User: What chemical problem does this site on thymidylate kinase from Gammaproteobacteria pose?

Advisor: It is a mostly helical surface where greasy side chains lie among polar and charged ones, so a binder has to cover the first kind without stranding the second away from water. All structures and outcomes here are computed by a structural model, plausible but untested by experiment.

User: The target sequence is: MNEQKQQRQPAPHEKIAPGQFITFDGIDGAGKSTQIELLANALRQQGKTVHVTREPGGTVISEKIRELLLSTEQQMTTMTELLLMFAARAEHIQTVLKPKVAAGDWVICSRFTDATMAYQGYARGADLAVITQLAALVHDDFQPSLSFLLDLPAEAAAVRRQHRGEAIDRFEAEALSFMQRVRDGYLAIAHAHPERCVVVDATQSVEQMAAVISQAVSRL

The starting design, a 67-residue minibinder, is: MARDRDDRDDRDDRDDRDDRDDREDRALDEVEETLIYLARSTKNKHLRRIWEALLRIAERVKRRRRR

The first mutant changes binder Arg23 to Tyr and Asn44 to Tyr. Arg23 rests on target Gln75, and Asn44 grazes target Gln94. Is the prediction better, worse or a tie?

Advisor: Worse. The model cannot place this mutant reliably. Rigid rings may fit poorly beside these glutamines, though either substitution could be responsible.

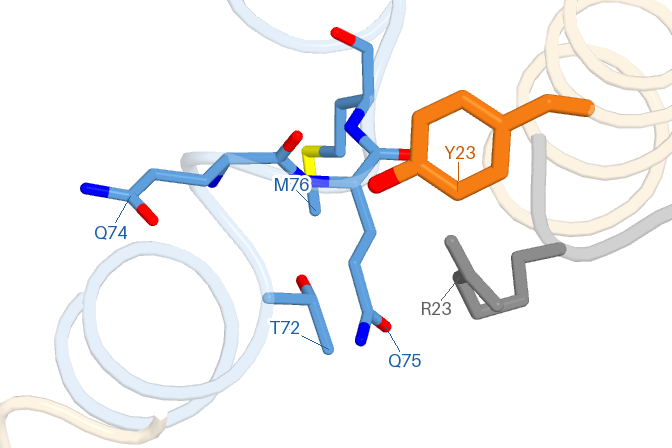
Arg23 to Tyr, overlaid on the earlier pose near target Gln75, with the old side chain gray, the new one orange and target residues blue. The close-ups each come from a single predicted structure, whose polar contacts are dashed; the discussion ignores those that don't recur across predictions.

User: In the binder's first helix, Val31 packs against target Thr80 and Leu84, and Thr34 brushes target Leu68. True or false: Val31 to Gln with Thr34 to Ile would cost predicted binding.

Advisor: True, predicted binding is lost, and no dependable pose emerges. A polar amide may be unwelcome against leucine, but the isoleucine's share is unknown.

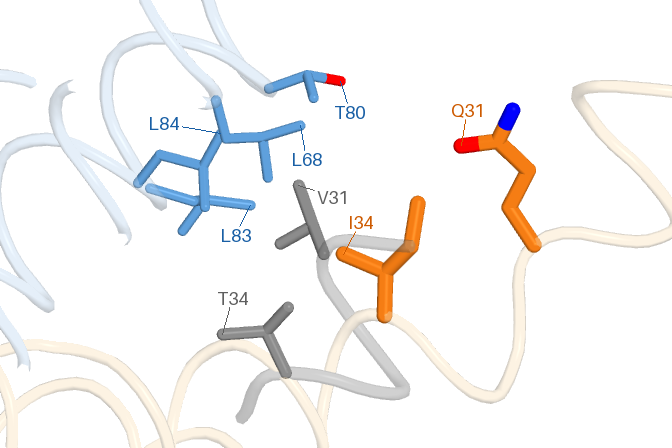
Val31 to Gln and Thr34 to Ile, overlaid near target Leu68, Thr80 and Leu84.

User: Leu54, in the binder's second helix, nestles among target Leu83, Phe86, Ala87 and Leu137. Can I order Leu54 to Phe, with Asn44 to Ala beside target Gln94, without worrying about losing binding?

Advisor: No, predicted binding drops. The placement is uncertain. Phenylalanine is suitably greasy but perhaps too bulky, and losing the asparagine may also matter.

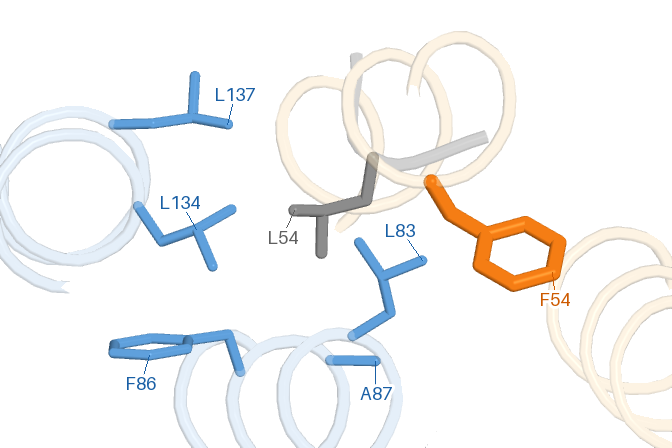
Leu54 to Phe, overlaid near target Leu83, Phe86, Ala87 and Leu137.

User: Now pair Leu54 to Phe with Ala58 to Ser, where the alanine just reaches target Leu83. Better, worse or tie?

Advisor: Worse in the prediction, again without a trustworthy pose. Phe54 is the common suspect, although it never appears alone, and serine adds polarity beside a leucine.

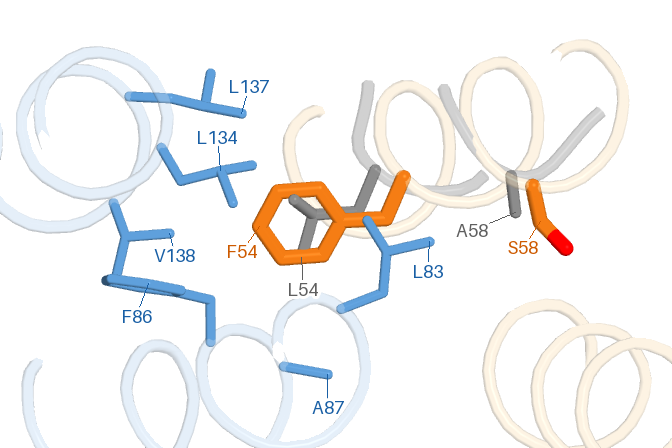
Leu54 to Phe and Ala58 to Ser, overlaid near target Leu83, Phe86 and Leu137.

User: Trp51, in the second helix, lies against target Ala87 and Glu91 and hydrogen-bonds to the Ala87 backbone. True or false: Trp51 to Tyr would weaken modelled binding.

Advisor: False; it gains modelled binding and becomes the running best. Tyr51 still covers Ala87 but trades the backbone bond for one to Glu91. Its hydroxyl probably suits that acidic residue while the ring preserves the packing.

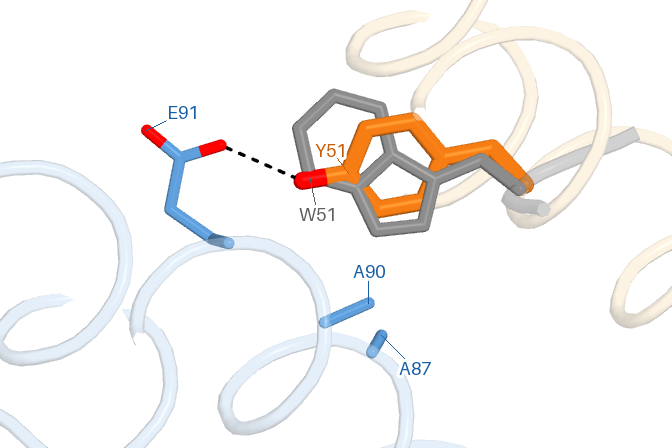
Trp51 to Tyr beside target Ala87, Ala90 and Glu91.

User: Binder loop residues Asp6 and Lys43 have no lasting target contact. Building on Tyr51, can I safely order Asp6 to Ala with Lys43 to Val?

Advisor: No, binding is predicted to fall sharply. The pose becomes unreliable, and the contacts do not explain why.

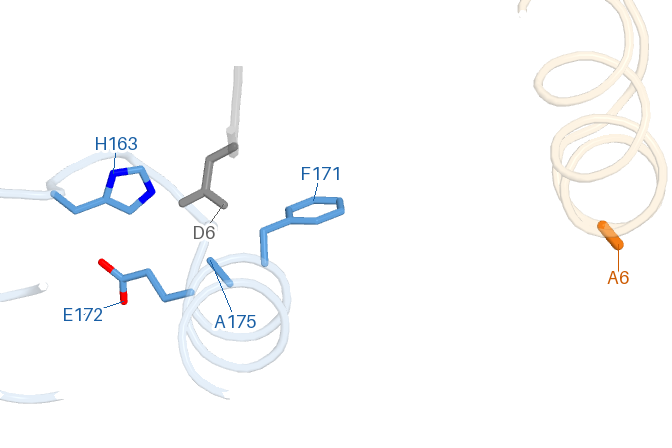
Asp6 to Ala, overlaid near target His163, Phe171 and Glu172.

User: How would you tag Arg3 to Asp with Ala27 to Thr? Arg3 is in a loop without a steady partner, while Ala27, in the first helix, sits against target Met76.

Advisor: Far worse, by prediction, with no convincing placement. Threonine's branched, polar side chain may suit that spot poorly, but the charge reversal at position 3 could contribute.

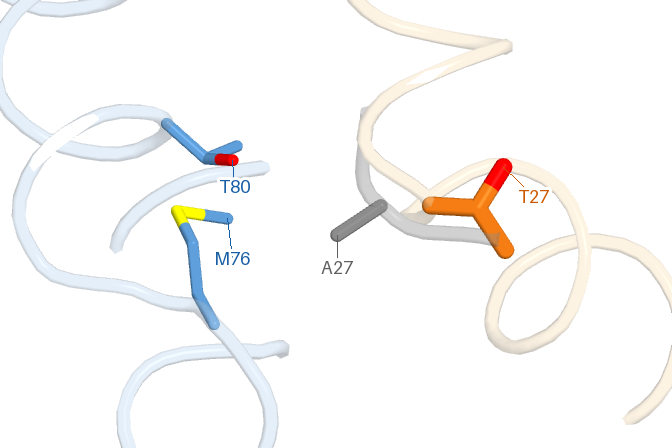
Ala27 to Thr near target Met76 and Thr80.

User: Asn44 skims target Gln94, and His46, in the second helix, packs against it. True or false: Asn44 to Gln with His46 to Tyr would cost predicted binding.

Advisor: True, and the predicted loss is large. The model finds no firm pose. Both side chains grow, so crowding around Gln94 is one possibility.

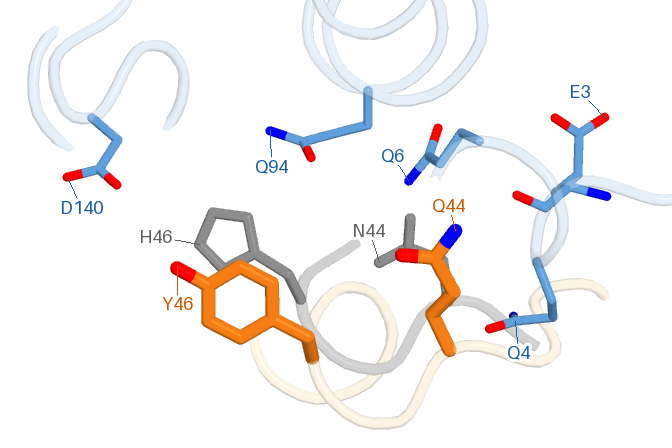
Asn44 to Gln and His46 to Tyr, overlaid near target Gln94 and Asp140.

User: Can I order Ala27 to Ser alone, at that contact with target Met76, and expect to keep binding?

Advisor: No, modelled binding drops, and the pose is in doubt. Serine is hardly larger than alanine, so its polarity or weaker helix preference is a likelier cause than bulk. Threonine shares both traits.

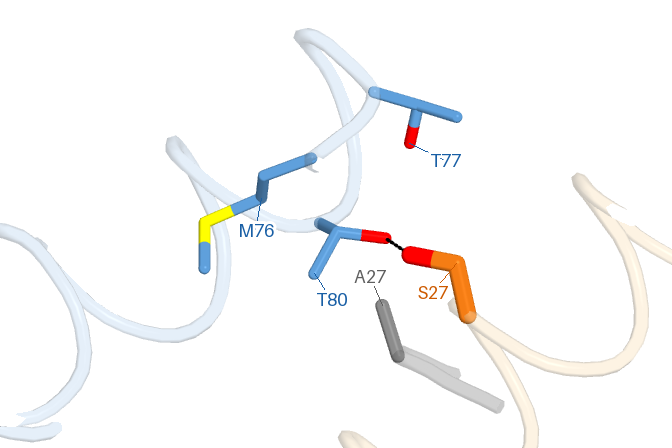
Ala27 to Ser near target Met76, Thr77 and Thr80.

User: Leu28, in the first helix, lightly touches target Thr80. Is Leu28 to Arg better, worse or a tie?

Advisor: Far worse in the model, which cannot settle on a placement. A long, charged side chain may be hard to accommodate at the edge of a greasy interface.

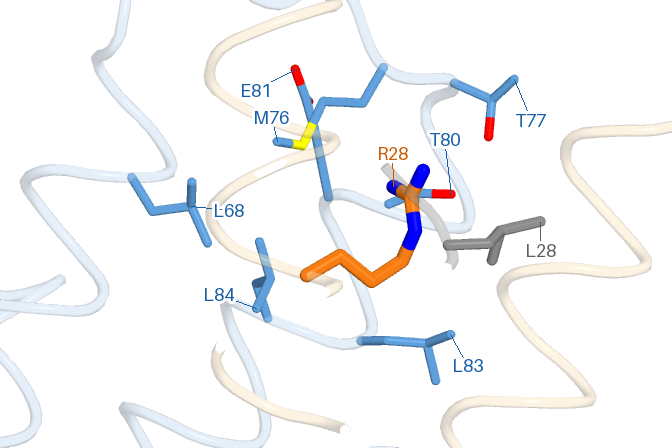
Leu28 to Arg, overlaid near target Met76, Thr80, Glu81 and Leu84.

User: Asp9 and Asp12, in the binder's opening loop, make no steady target contact. True or false: Asp9 to Tyr with Asp12 to Glu would cost predicted binding.

Advisor: False; predicted binding improves, and both substitutions join the running best. Neither new residue holds on to the target, so the contacts leave the gain unexplained.

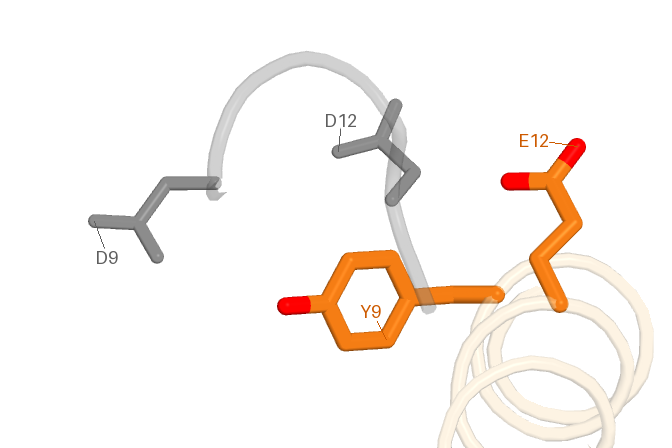
Asp9 to Tyr and Asp12 to Glu, with the old binder laid onto the new pose.

User: On this new background, can I order Ala27 to Ser, against target Met76, without worry?

Advisor: No, predicted binding falls steeply this time, with no reliable pose. The repeat supports a preference for alanine's nonpolar methyl group here.

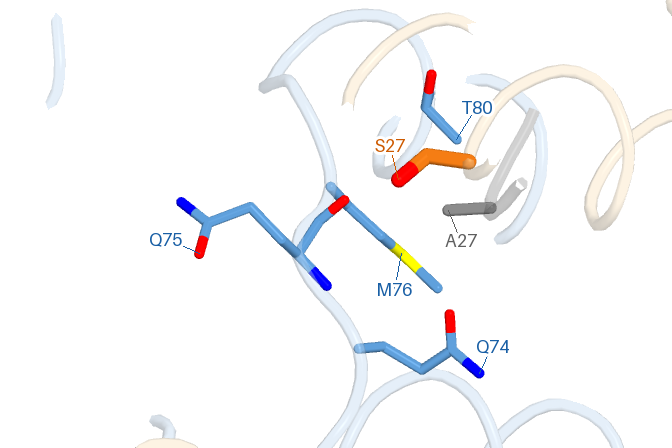
Ala27 to Ser, overlaid near target Gln75, Met76 and Thr80.

User: Glu30, in the first helix, leans on target Leu68, and loop residue Asn44 still only grazes target Gln94. What tag does Glu30 to Thr with Asn44 to Leu get?

Advisor: Better, as predicted, so both enter the running best. Thr30 keeps the Leu68 contact, and Leu44 packs properly against Gln94. Binder Val31 also picks up target Leu83 and lets go of Thr80. Removing a charge beside leucine could help, as could the fuller contact with Gln94, but their effects cannot be separated.

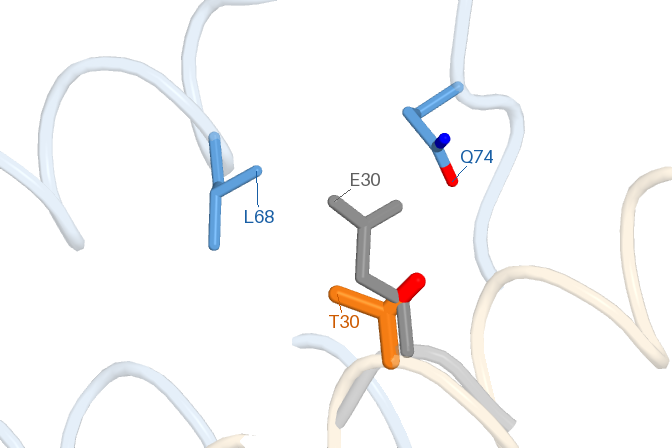
Glu30 to Thr near target Leu68 and Gln74.

User: Leu44 now rests on target Gln94, and Ile50, in the second helix, on target Val138. True or false: Leu44 to Val with Ile50 to Ser would cost predicted binding.

Advisor: True, much predicted binding is lost, and the placement turns uncertain. Both side chains shrink. Serine probably leaves Val138 poorly covered, and valine may fall short of Gln94.

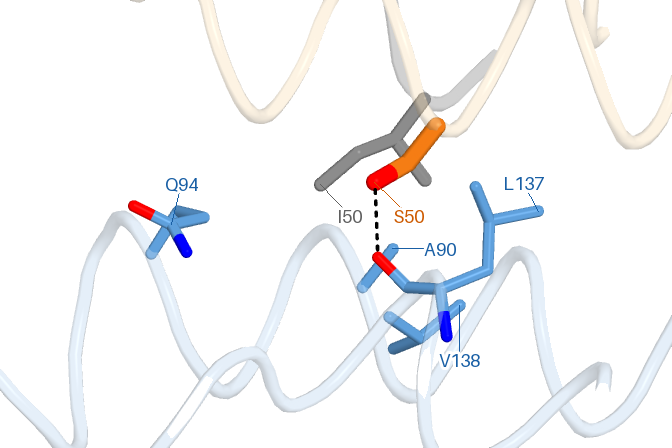
Ile50 to Ser near target Ala90, Leu137 and Val138.

User: In the running best, His46 only brushes target Gln94 and Asp140. Can I order His46 to Lys without losing binding?

Advisor: Yes, binding is predicted to improve, and this becomes the running best. Lys46 packs against Asp140 and forms a salt bridge with it. Lysine's reach and dependable positive charge probably serve that aspartate better than a mostly neutral histidine does.

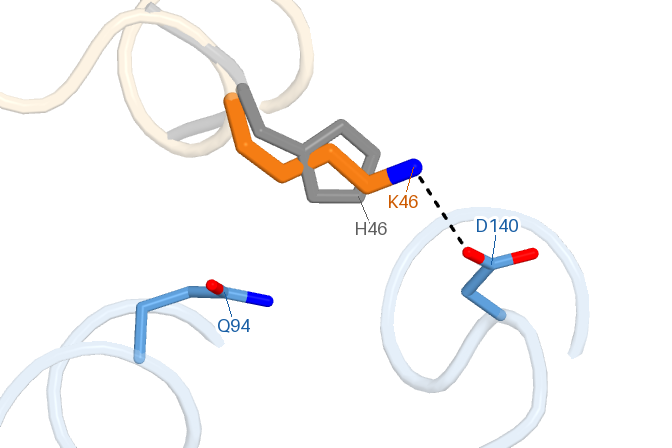
His46 to Lys near target Gln94 and Asp140.

User: Which design comes out best overall?

Advisor: That last mutant, which carries Tyr9, Glu12, Thr30, Leu44, Lys46 and Tyr51. It is predicted to bind far better than the start, and its interface is modelled with confidence.

Its sequence is: MARDRDDRYDREDRDDRDDRDDREDRALDTVEETLIYLARSTKLKKLRRIYEALLRIAERVKRRRRR

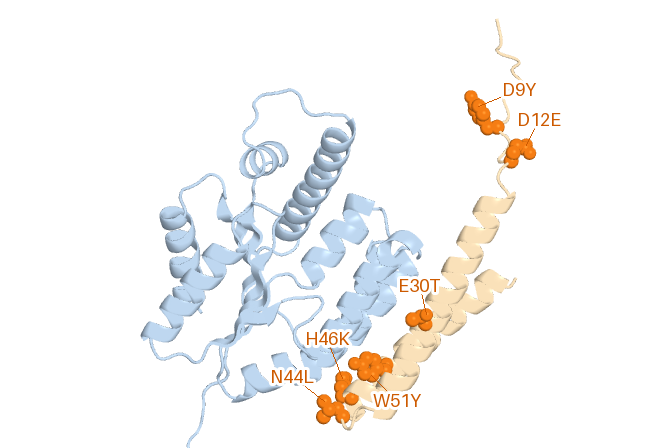
The final complex, with the target pale blue, the binder pale orange and side chains that differ from the start as orange spheres.

User: So what does this target want from a binder?

Advisor: The predictions favor a nonpolar core supplied by both helices. From the first, binder Ala27 meets target Met76, Leu28 meets Thr80, Val31 meets Leu83 and Leu84, and Leu38 meets Ile61. From the second, binder Leu47 meets target Ala90, Ile50 meets Val138, Leu54 meets Ala87 and Leu137, Ile57 meets Leu83, and Val61 meets Met79.

Around that core, they favor matched polar partners: binder Tyr51 for target Glu91, and binder Lys46 for target Asp140, each supported by a single substitution. Binder Glu24, never varied, hydrogen-bonds to target Thr77 and Thr80. Thr30 and Leu44 are favored as a pair.

The predictions argue most clearly against serine at binder position 27 and arginine at 28. Polar residues at 31 or 50 and phenylalanine at 54 also look risky, though that evidence comes only from double mutants.